The target is a bacterial DUF3313 domain-containing protein, or possibly one domain of it, and the binder is a nanobody.

Target sequence: MSRSIYADGVANITMVDGVVRYDLVTMSPAKEEGKFNVSPVASVSTSVQGMLRTYDQLSKVINKMVEQGVLKKTEPSEPVVEDTAH

Starting nanobody: QVQLVESGGGLVQPGGSLRLSCAASRSISSFFSTGWYRQAPGKERESVASHFRAGFELYADSVKGRFTISRDNAKNTVYLQMNSLKPEDTAVYYCTTFDLDKYERSWGQGTQVTVSS

The two are predicted to dock like this:
């Protein structure tokens, strides 16, 4: 049986005694000008190795998204733009 | 908190090009994302192009291959190169930044782009 949690990101990341803890959070617009309300929806506890496995697994998904054209990897060179007199 | 000033909008024929600029009042390299949204009359504001500080760009499907986001960190400036413009690209274009430490999005005042024959 799967339970589904929507989250926009993570917050309150700590490591205590070899356990990494963080909240899954949602973000919703606040009443004022570009501010967001951040609400925890779940807590995650994992090992350092669990965190590293998660990082690796998510990195592979991101690489797949680049491969599929969903994301584009930013090229390392800075643009060199000279104004041309007109 | 950050001030964003767009420029470079205007009237252009279909198939033409424009380059939008957005000058920021402080360093742009520290924002989680910088980018461009647009709002056409009667429509909701939509994301057009975003750069994420982790080194990725995201484009709306309708602009992929035609629009390119770029940055000049020394000038605190974000650019949008818009090529092969279509009447459907007509909108007010807004520069935006997102500060993930403060959970705060900032907007510029917008620049009008009109694509019409």
């Amino acid at each position: 049986m799967s339970r589904s949690i929507y989250a926009d990101g993570v917050a309150n990341i700590t490591m205590v005694d070899g356990v990494v803890r963080y909240d899954l959070v949602t973000m919703s617009p606040a009443k004022e000008e570009g501010k967001f309300n951040v609400s925890p929806v779940a807590s995650v506890s994992t090992s350092v190795q669990g965190m590293l496995r998660t990082y690796d697994q998510l990195s592979k998904v991101i690489n797949k998204m680049v491969e599929q054209g969903v994301l584009k990897k930013t090229e390392p060179s800075e643009p060199v733009v000279e104004d041309t007199a007109h | 908190q950050v001030q964003l000033v767009e420029s470079g909008g205007g009237l252009v024929q279909p198939g033409g090009s424009l380059r939008l600029s957005c000058a920021a009042s402080r360093s742009i390299s520290s924002f989680f994302s910088t980018g461009w949204y647009r709002q056409a009359p009667g429509k909701e504001r939509e994301s057009v192009a975003s750069h994420f500080r982790a080194g990725f760009e995201l484009y709306a499907d309708s602009v992929k291959g035609r629009f390119t986001i770029s940055r000049d960190n020394a000038k605190n400036t974000v650019y949008l190169q818009m090529n092969s413009l279509k009447p459907e690209d007509t909108a007010v274009y807004y520069c935006t930044t997102f500060d993930l430490d403060k959970y705060e999005r900032s907007w510029g005042q917008g620049t009008q782009v009109t694509v019409s024959s």

The site has two patches. The nanobody's CDR2 meets the target's helix residues I62 and V66 and the loop from G69 to T74, while CDR3 meets strand residues M27, F36 and V38 and loop residues G34 and K35. Numbering is sequential along each chain and follows no antibody scheme.

All structures and outcomes here are computed predictions, with nothing measured at the bench. Each step edits the nanobody and is compared with the parent, the best design up to that point.

## Step 1: Position 104

The edit is E to T at position 104, where the CDR3 glutamate lies against target K35 and forms a salt bridge with it. Predicted binding is essentially unchanged, so the parent stays. Threonine still touches K35 and hydrogen bonds to it, which may make up for the lost charge pair.

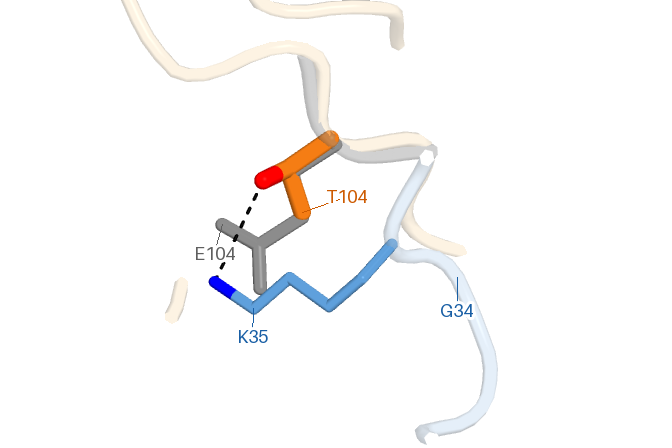
E to T at position 104 beside target G34 and K35, with the old side chain gray, the new one orange and target residues blue. These views use one predicted model apiece and draw its polar contacts as dashes; some don't hold up in repeat predictions, and the text doesn't count them.

## Step 2: Position 103

Next is Y to K at position 103. The tyrosine rests against target M27 and V38, and its backbone hydrogen bonds to that of F36. This edit is predicted to stabilize the complex and gives a new parent.

Lysine keeps the backbone bond and V38 but leaves M27, while binder F56 picks up target K73. The contacts don't clearly explain the gain.

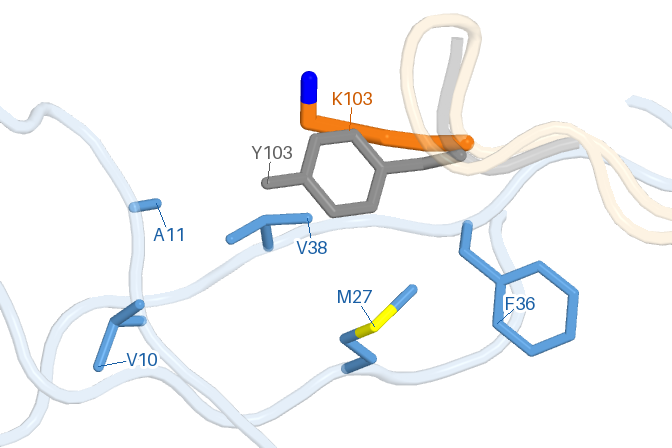
Y to K at position 103, with target M27, F36 and V38.

## Step 3: Positions 55, 103 and 104

This step combines G to A at position 55, K to R at position 103 and E to I at position 104. G55 in CDR2 shares a backbone hydrogen bond with target T74, K103 contacts F36 and V38, and E104 pairs with K35.

The modelled interaction gets weaker. A55 and R103 keep the old contacts, and I104 touches K35 with no polar bond. That loss or the added methyl at 55 could be responsible, but the edits can't be separated.

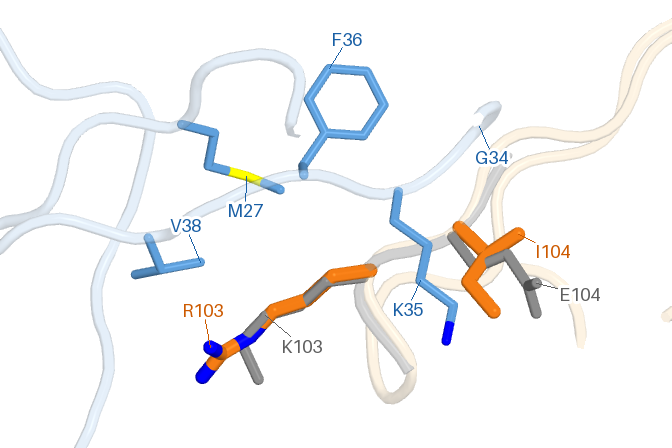
K to R at position 103 and E to I at position 104, with target K35, F36 and V38.

## Step 4: Positions 57, 104 and 105

The edits are E to Y at position 57, E to Y at position 104 and R to A at position 105. E57 lies along target K72 and T74, bonding to the K72 backbone and to T74. E104 holds the K35 salt bridge, and R105 pairs backbones with G34.

Predicted binding is sharply reduced. The backbone bonds survive and Y104 leans on G34 and K35, but the salt bridge and the bond from 57 to T74 disappear. Binder H51 also loses touch with T74. Giving up polar contacts in both patches plausibly adds up.

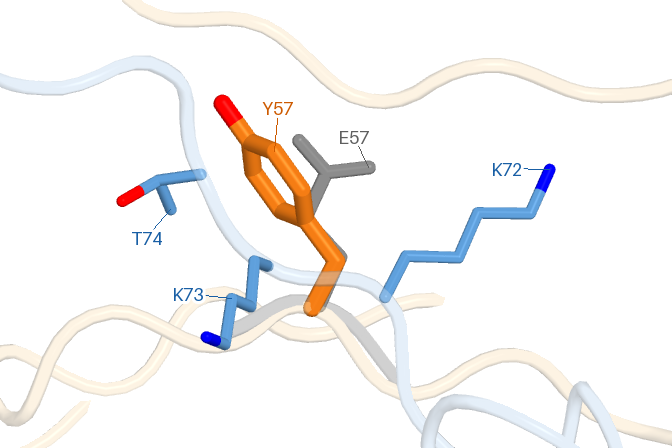
E to Y at position 57, with target K72, K73 and T74.

## Step 5: Position 58

Here it is L to I at position 58, a CDR2 residue that sits against target L71. The modelled interaction is about as strong as before, and the parent is kept. Isoleucine reaches L71 too, so the exact branching seems unimportant.

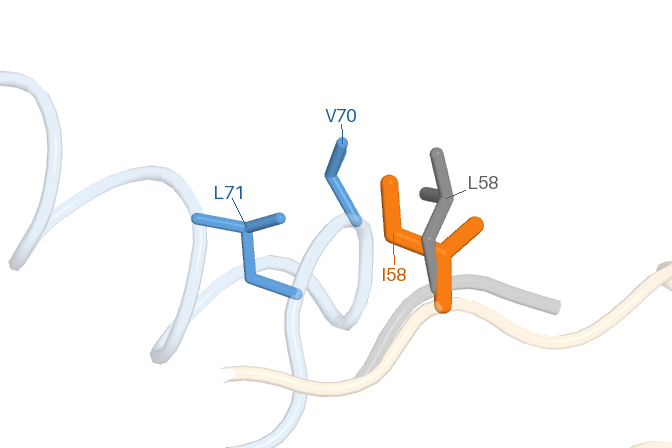
L to I at position 58, with target V70 and L71.

## Step 6: Position 58

The same leucine, still against target L71, gets a shorter replacement: L to V at position 58. Predicted binding holds level and the parent stays. Valine only grazes V70 and L71, which suggests that close hydrophobic contact here contributes little.

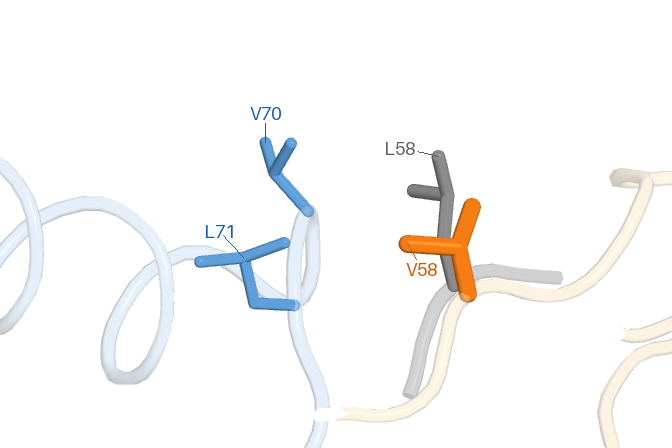
L to V at position 58, with target V70 and L71.

## Step 7: Position 57

E to R at position 57 reverses the charge of the residue that bonds to target K72 and T74. It is predicted to destabilize the complex. Arginine keeps both hydrogen bonds but no longer nestles against T74. A positive charge may also suit the neighbourhood of target K72 and K73 less well than a negative one.

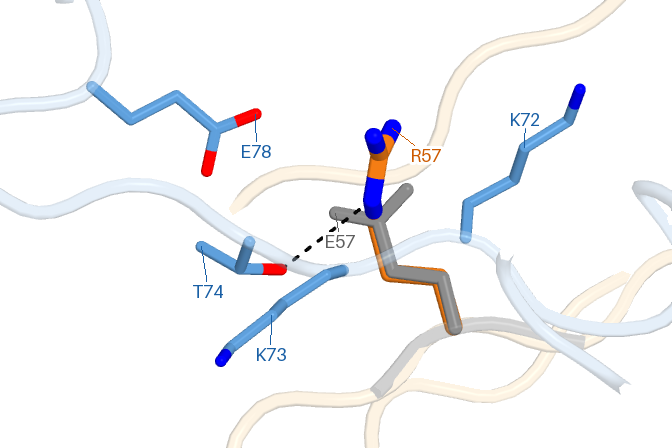
E to R at position 57, with target K72, K73, T74 and E78.

## Step 8: Positions 55, 57 and 104

Now come G to H at position 55, E to W at position 57 and E to S at position 104. The old residues bond to target T74, to K72 and T74, and to K35, respectively.

The modelled interaction gets much weaker. No reliable bound arrangement emerges, so new contacts can't be read. Two bulky rings beside the target loop may crowd it, though that is a guess.

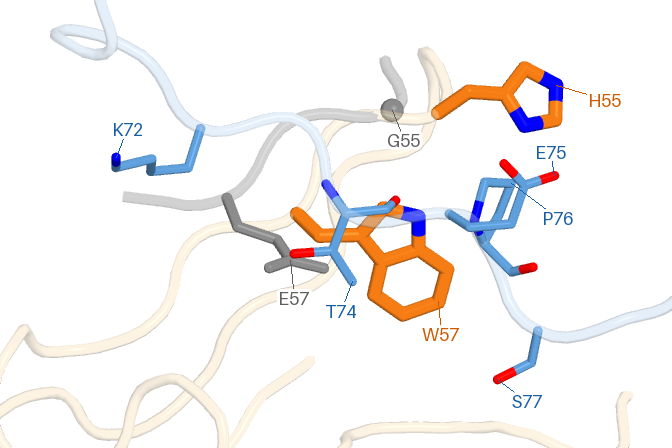
E to W at position 57 and G to H at position 55, with target K72, T74, E75 and P76.

## Step 9: Positions 103, 104 and 105

This step makes K to Y at position 103, E to Q at position 104 and R to S at position 105. In the parent, that stretch pairs backbones with target F36 and G34, touches V38 and forms the K35 salt bridge.

Predicted binding is reduced. Y103 regains M27, Q104 touches G34 and K35 without a salt bridge, and S105 keeps its backbone bond. Undoing step 2 could account for the drop, although the other edits may contribute.

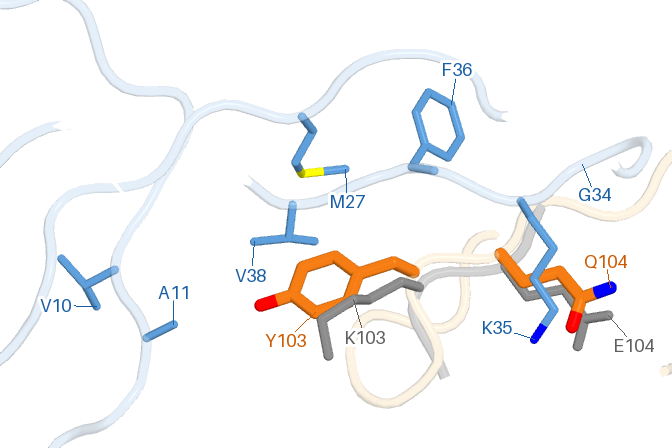
K to Y at position 103 and E to Q at position 104, with target M27, G34, K35, F36 and V38.

## Step 10: Position 55

The single edit is G to S at position 55, whose backbone bonds to target T74. The complex is predicted to be less stable. Serine keeps that bond and even adds another to T74, so the contacts don't explain the loss. Glycine may allow a backbone shape that is awkward for other residues.

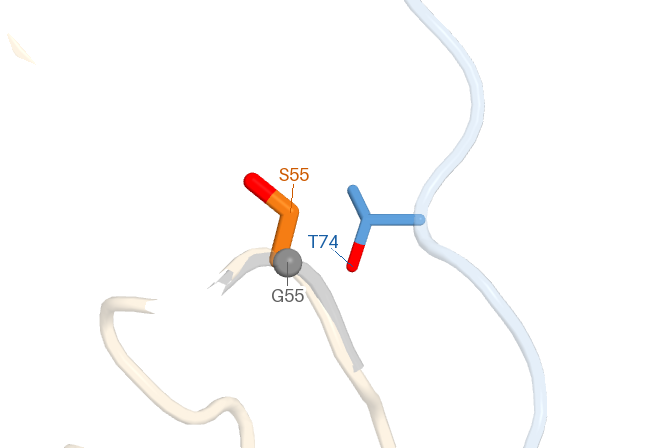
G to S at position 55, with target T74.

## Step 11: Position 98

F to Y at position 98 adds a hydroxyl to the CDR3 ring that sits against target M27 and F36. This is predicted to destabilize the complex severely. Tyrosine touches the same residues, so the likely problem is the hydroxyl, which may lack room or a bonding partner in this nonpolar spot.

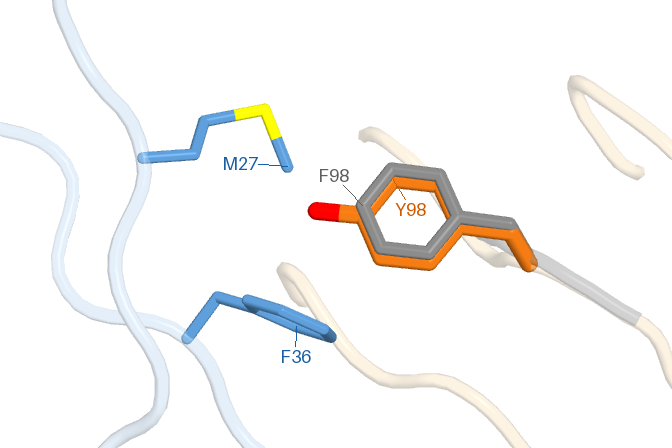
F to Y at position 98, with target M27 and F36.

## Step 12: Position 55

With G to R at position 55, a long side chain goes onto the residue paired with target T74. Predicted binding falls steeply. Arginine keeps the backbone bond and adds another to T74, but the nanobody shifts on the target, suggesting that the original arrangement can't accommodate it.

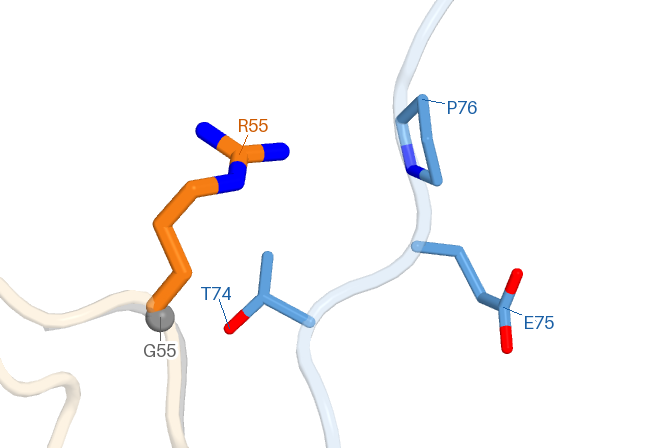
G to R at position 55, with target T74, E75 and P76.

## Step 13: Positions 58, 100 and 103

The edits are L to K at position 58, L to Y at position 100 and K to Y at position 103. L58 touches target L71, L100 in CDR3 has no consistent partner, and K103 contacts F36 and V38.

The modelled interaction gets stronger, and this design becomes the parent. K58 still touches L71, and Y103 adds M27 back. Y100 also reaches M27 and hydrogen bonds to the backbone of target V10, on a strand. Putting an idle position to work is an appealing explanation, but no variant isolates it.

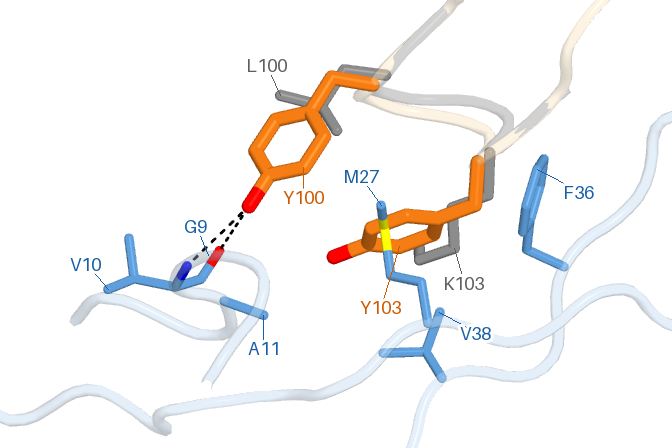
K to Y at position 103 and L to Y at position 100, with target V10, M27, F36 and V38.

## Step 14: Positions 57, 58 and 105

This step brings E to Y at position 57, K to I at position 58 and R to N at position 105. E57 bonds to target K72 and T74, K58 touches L71, and R105 pairs with G34.

Predicted binding is greatly reduced. I58 keeps L71, and N105 keeps G34 while adding F36. As in step 4, Y57 lacks the hydrogen bond to T74 and binder H51 loses that contact. Tyrosine at 57 is the natural suspect, though both steps also replace R105.

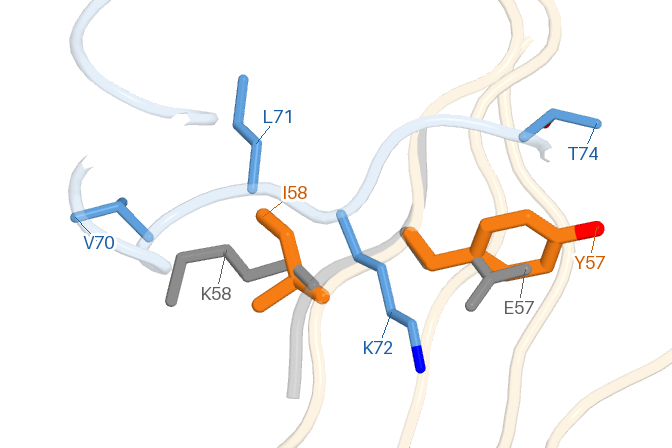
E to Y at position 57 and K to I at position 58, with target L71, K72 and T74.

## Step 15: Positions 55, 56 and 100

Here the edits are G to D at position 55, F to Y at position 56 and Y to M at position 100. G55 pairs with target T74, F56 fits against I62, V66, L71 and K73, and Y100 engages V10 and M27.

The combination is predicted to destabilize the complex. D55 adds a bond to T74, but Y56 loses L71 and M100 finds no lasting contact. Either loss could matter, as could giving up the glycine.

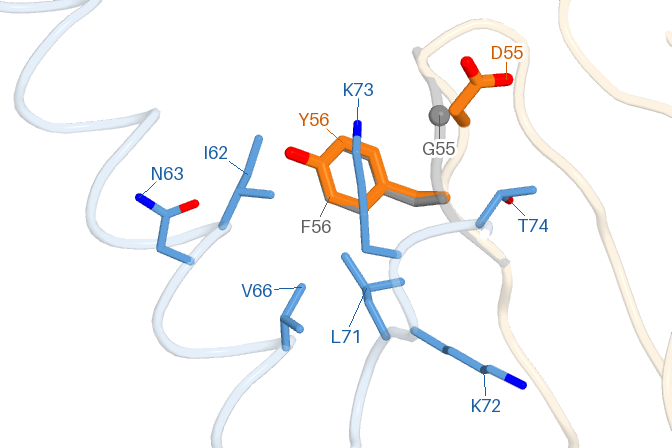
F to Y at position 56 and G to D at position 55, with target I62, V66, L71, K73 and T74.

## Step 16: Positions 55, 98 and 103

G to L at position 55 comes with F to T at position 98 and Y to L at position 103. G55 bonds to target T74, both rings lie against M27, and they also engage F36, with Y103 reaching V38.

The modelled interaction gets far weaker. L55 and L103 keep their backbone bonds, and L103 touches F36 and V38, but T98 only brushes F36. Neither CDR3 replacement reaches M27, and Y100 loses its bond to V10. New contacts from binder F56 to T74 and R105 to F36 apparently can't offset the thinned aromatic cluster and the missing glycine.

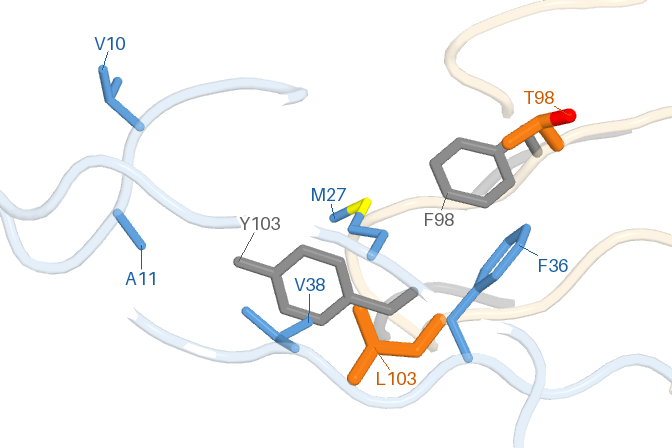
Y to L at position 103 and F to T at position 98, with target V10, M27, F36 and V38.

## Step 17: Position 55

The edit is G to Q at position 55, again at the backbone pairing with target T74. Predicted binding is reduced. The pairing persists and binder E57 gains contact with K72, so the cost probably lies in backbone shape or crowding, as with serine and arginine.

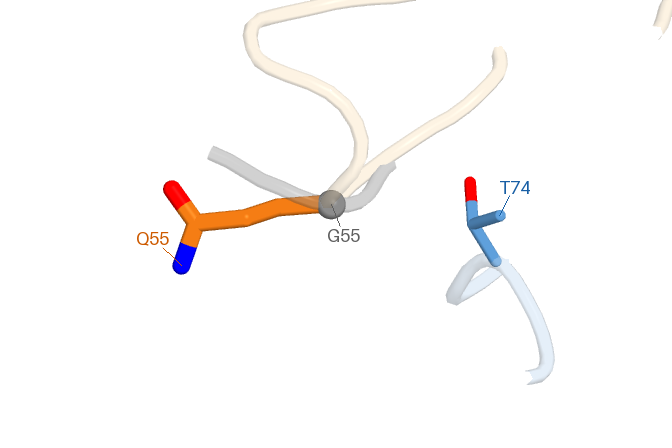
G to Q at position 55, with target T74.

## The best design and what the target wants

The best design comes from step 13: QVQLVESGGGLVQPGGSLRLSCAASRSISSFFSTGWYRQAPGKERESVASHFRAGFEKYADSVKGRFTISRDNAKNTVYLQMNSLKPEDTAVYYCTTFDYDKYERSWGQGTQVTVSS

Its predicted binding is much improved over the start, and the modelled interface is moderately confident. Since position 103 returns to tyrosine, the only net edits are L to K at position 58 and L to Y at position 100.

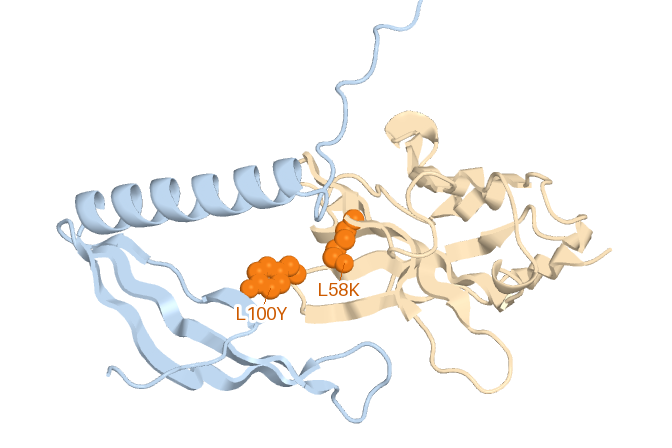
The whole final complex, with the target pale blue, the nanobody pale orange and side chains that differ from the start as orange spheres.

In CDR2, the predictions favor a flexible G55 and an acidic E57, which pair backbones with target T74 and K72. They go with a nonpolar F56 against I62, V66 and L71, supported by binder H51 at T74 and framework K64 at G69. Position 58 looks tolerant of different side chains.

In CDR3, they favor an aromatic cluster around target M27: phenylalanine at 98, a tyrosine at 100 that can bond to the V10 backbone, and tyrosine at 103, where lysine does better while 100 is still leucine. Position 104 suits a polar partner for K35, either glutamate or threonine. R105 bonds to G34 through its backbone, and its side chain is never tested alone.

The predictions argue against any side chain at 55, a positive charge or probably a large ring at 57, and a hydroxyl on the ring at 98, even when the familiar contacts appear to survive.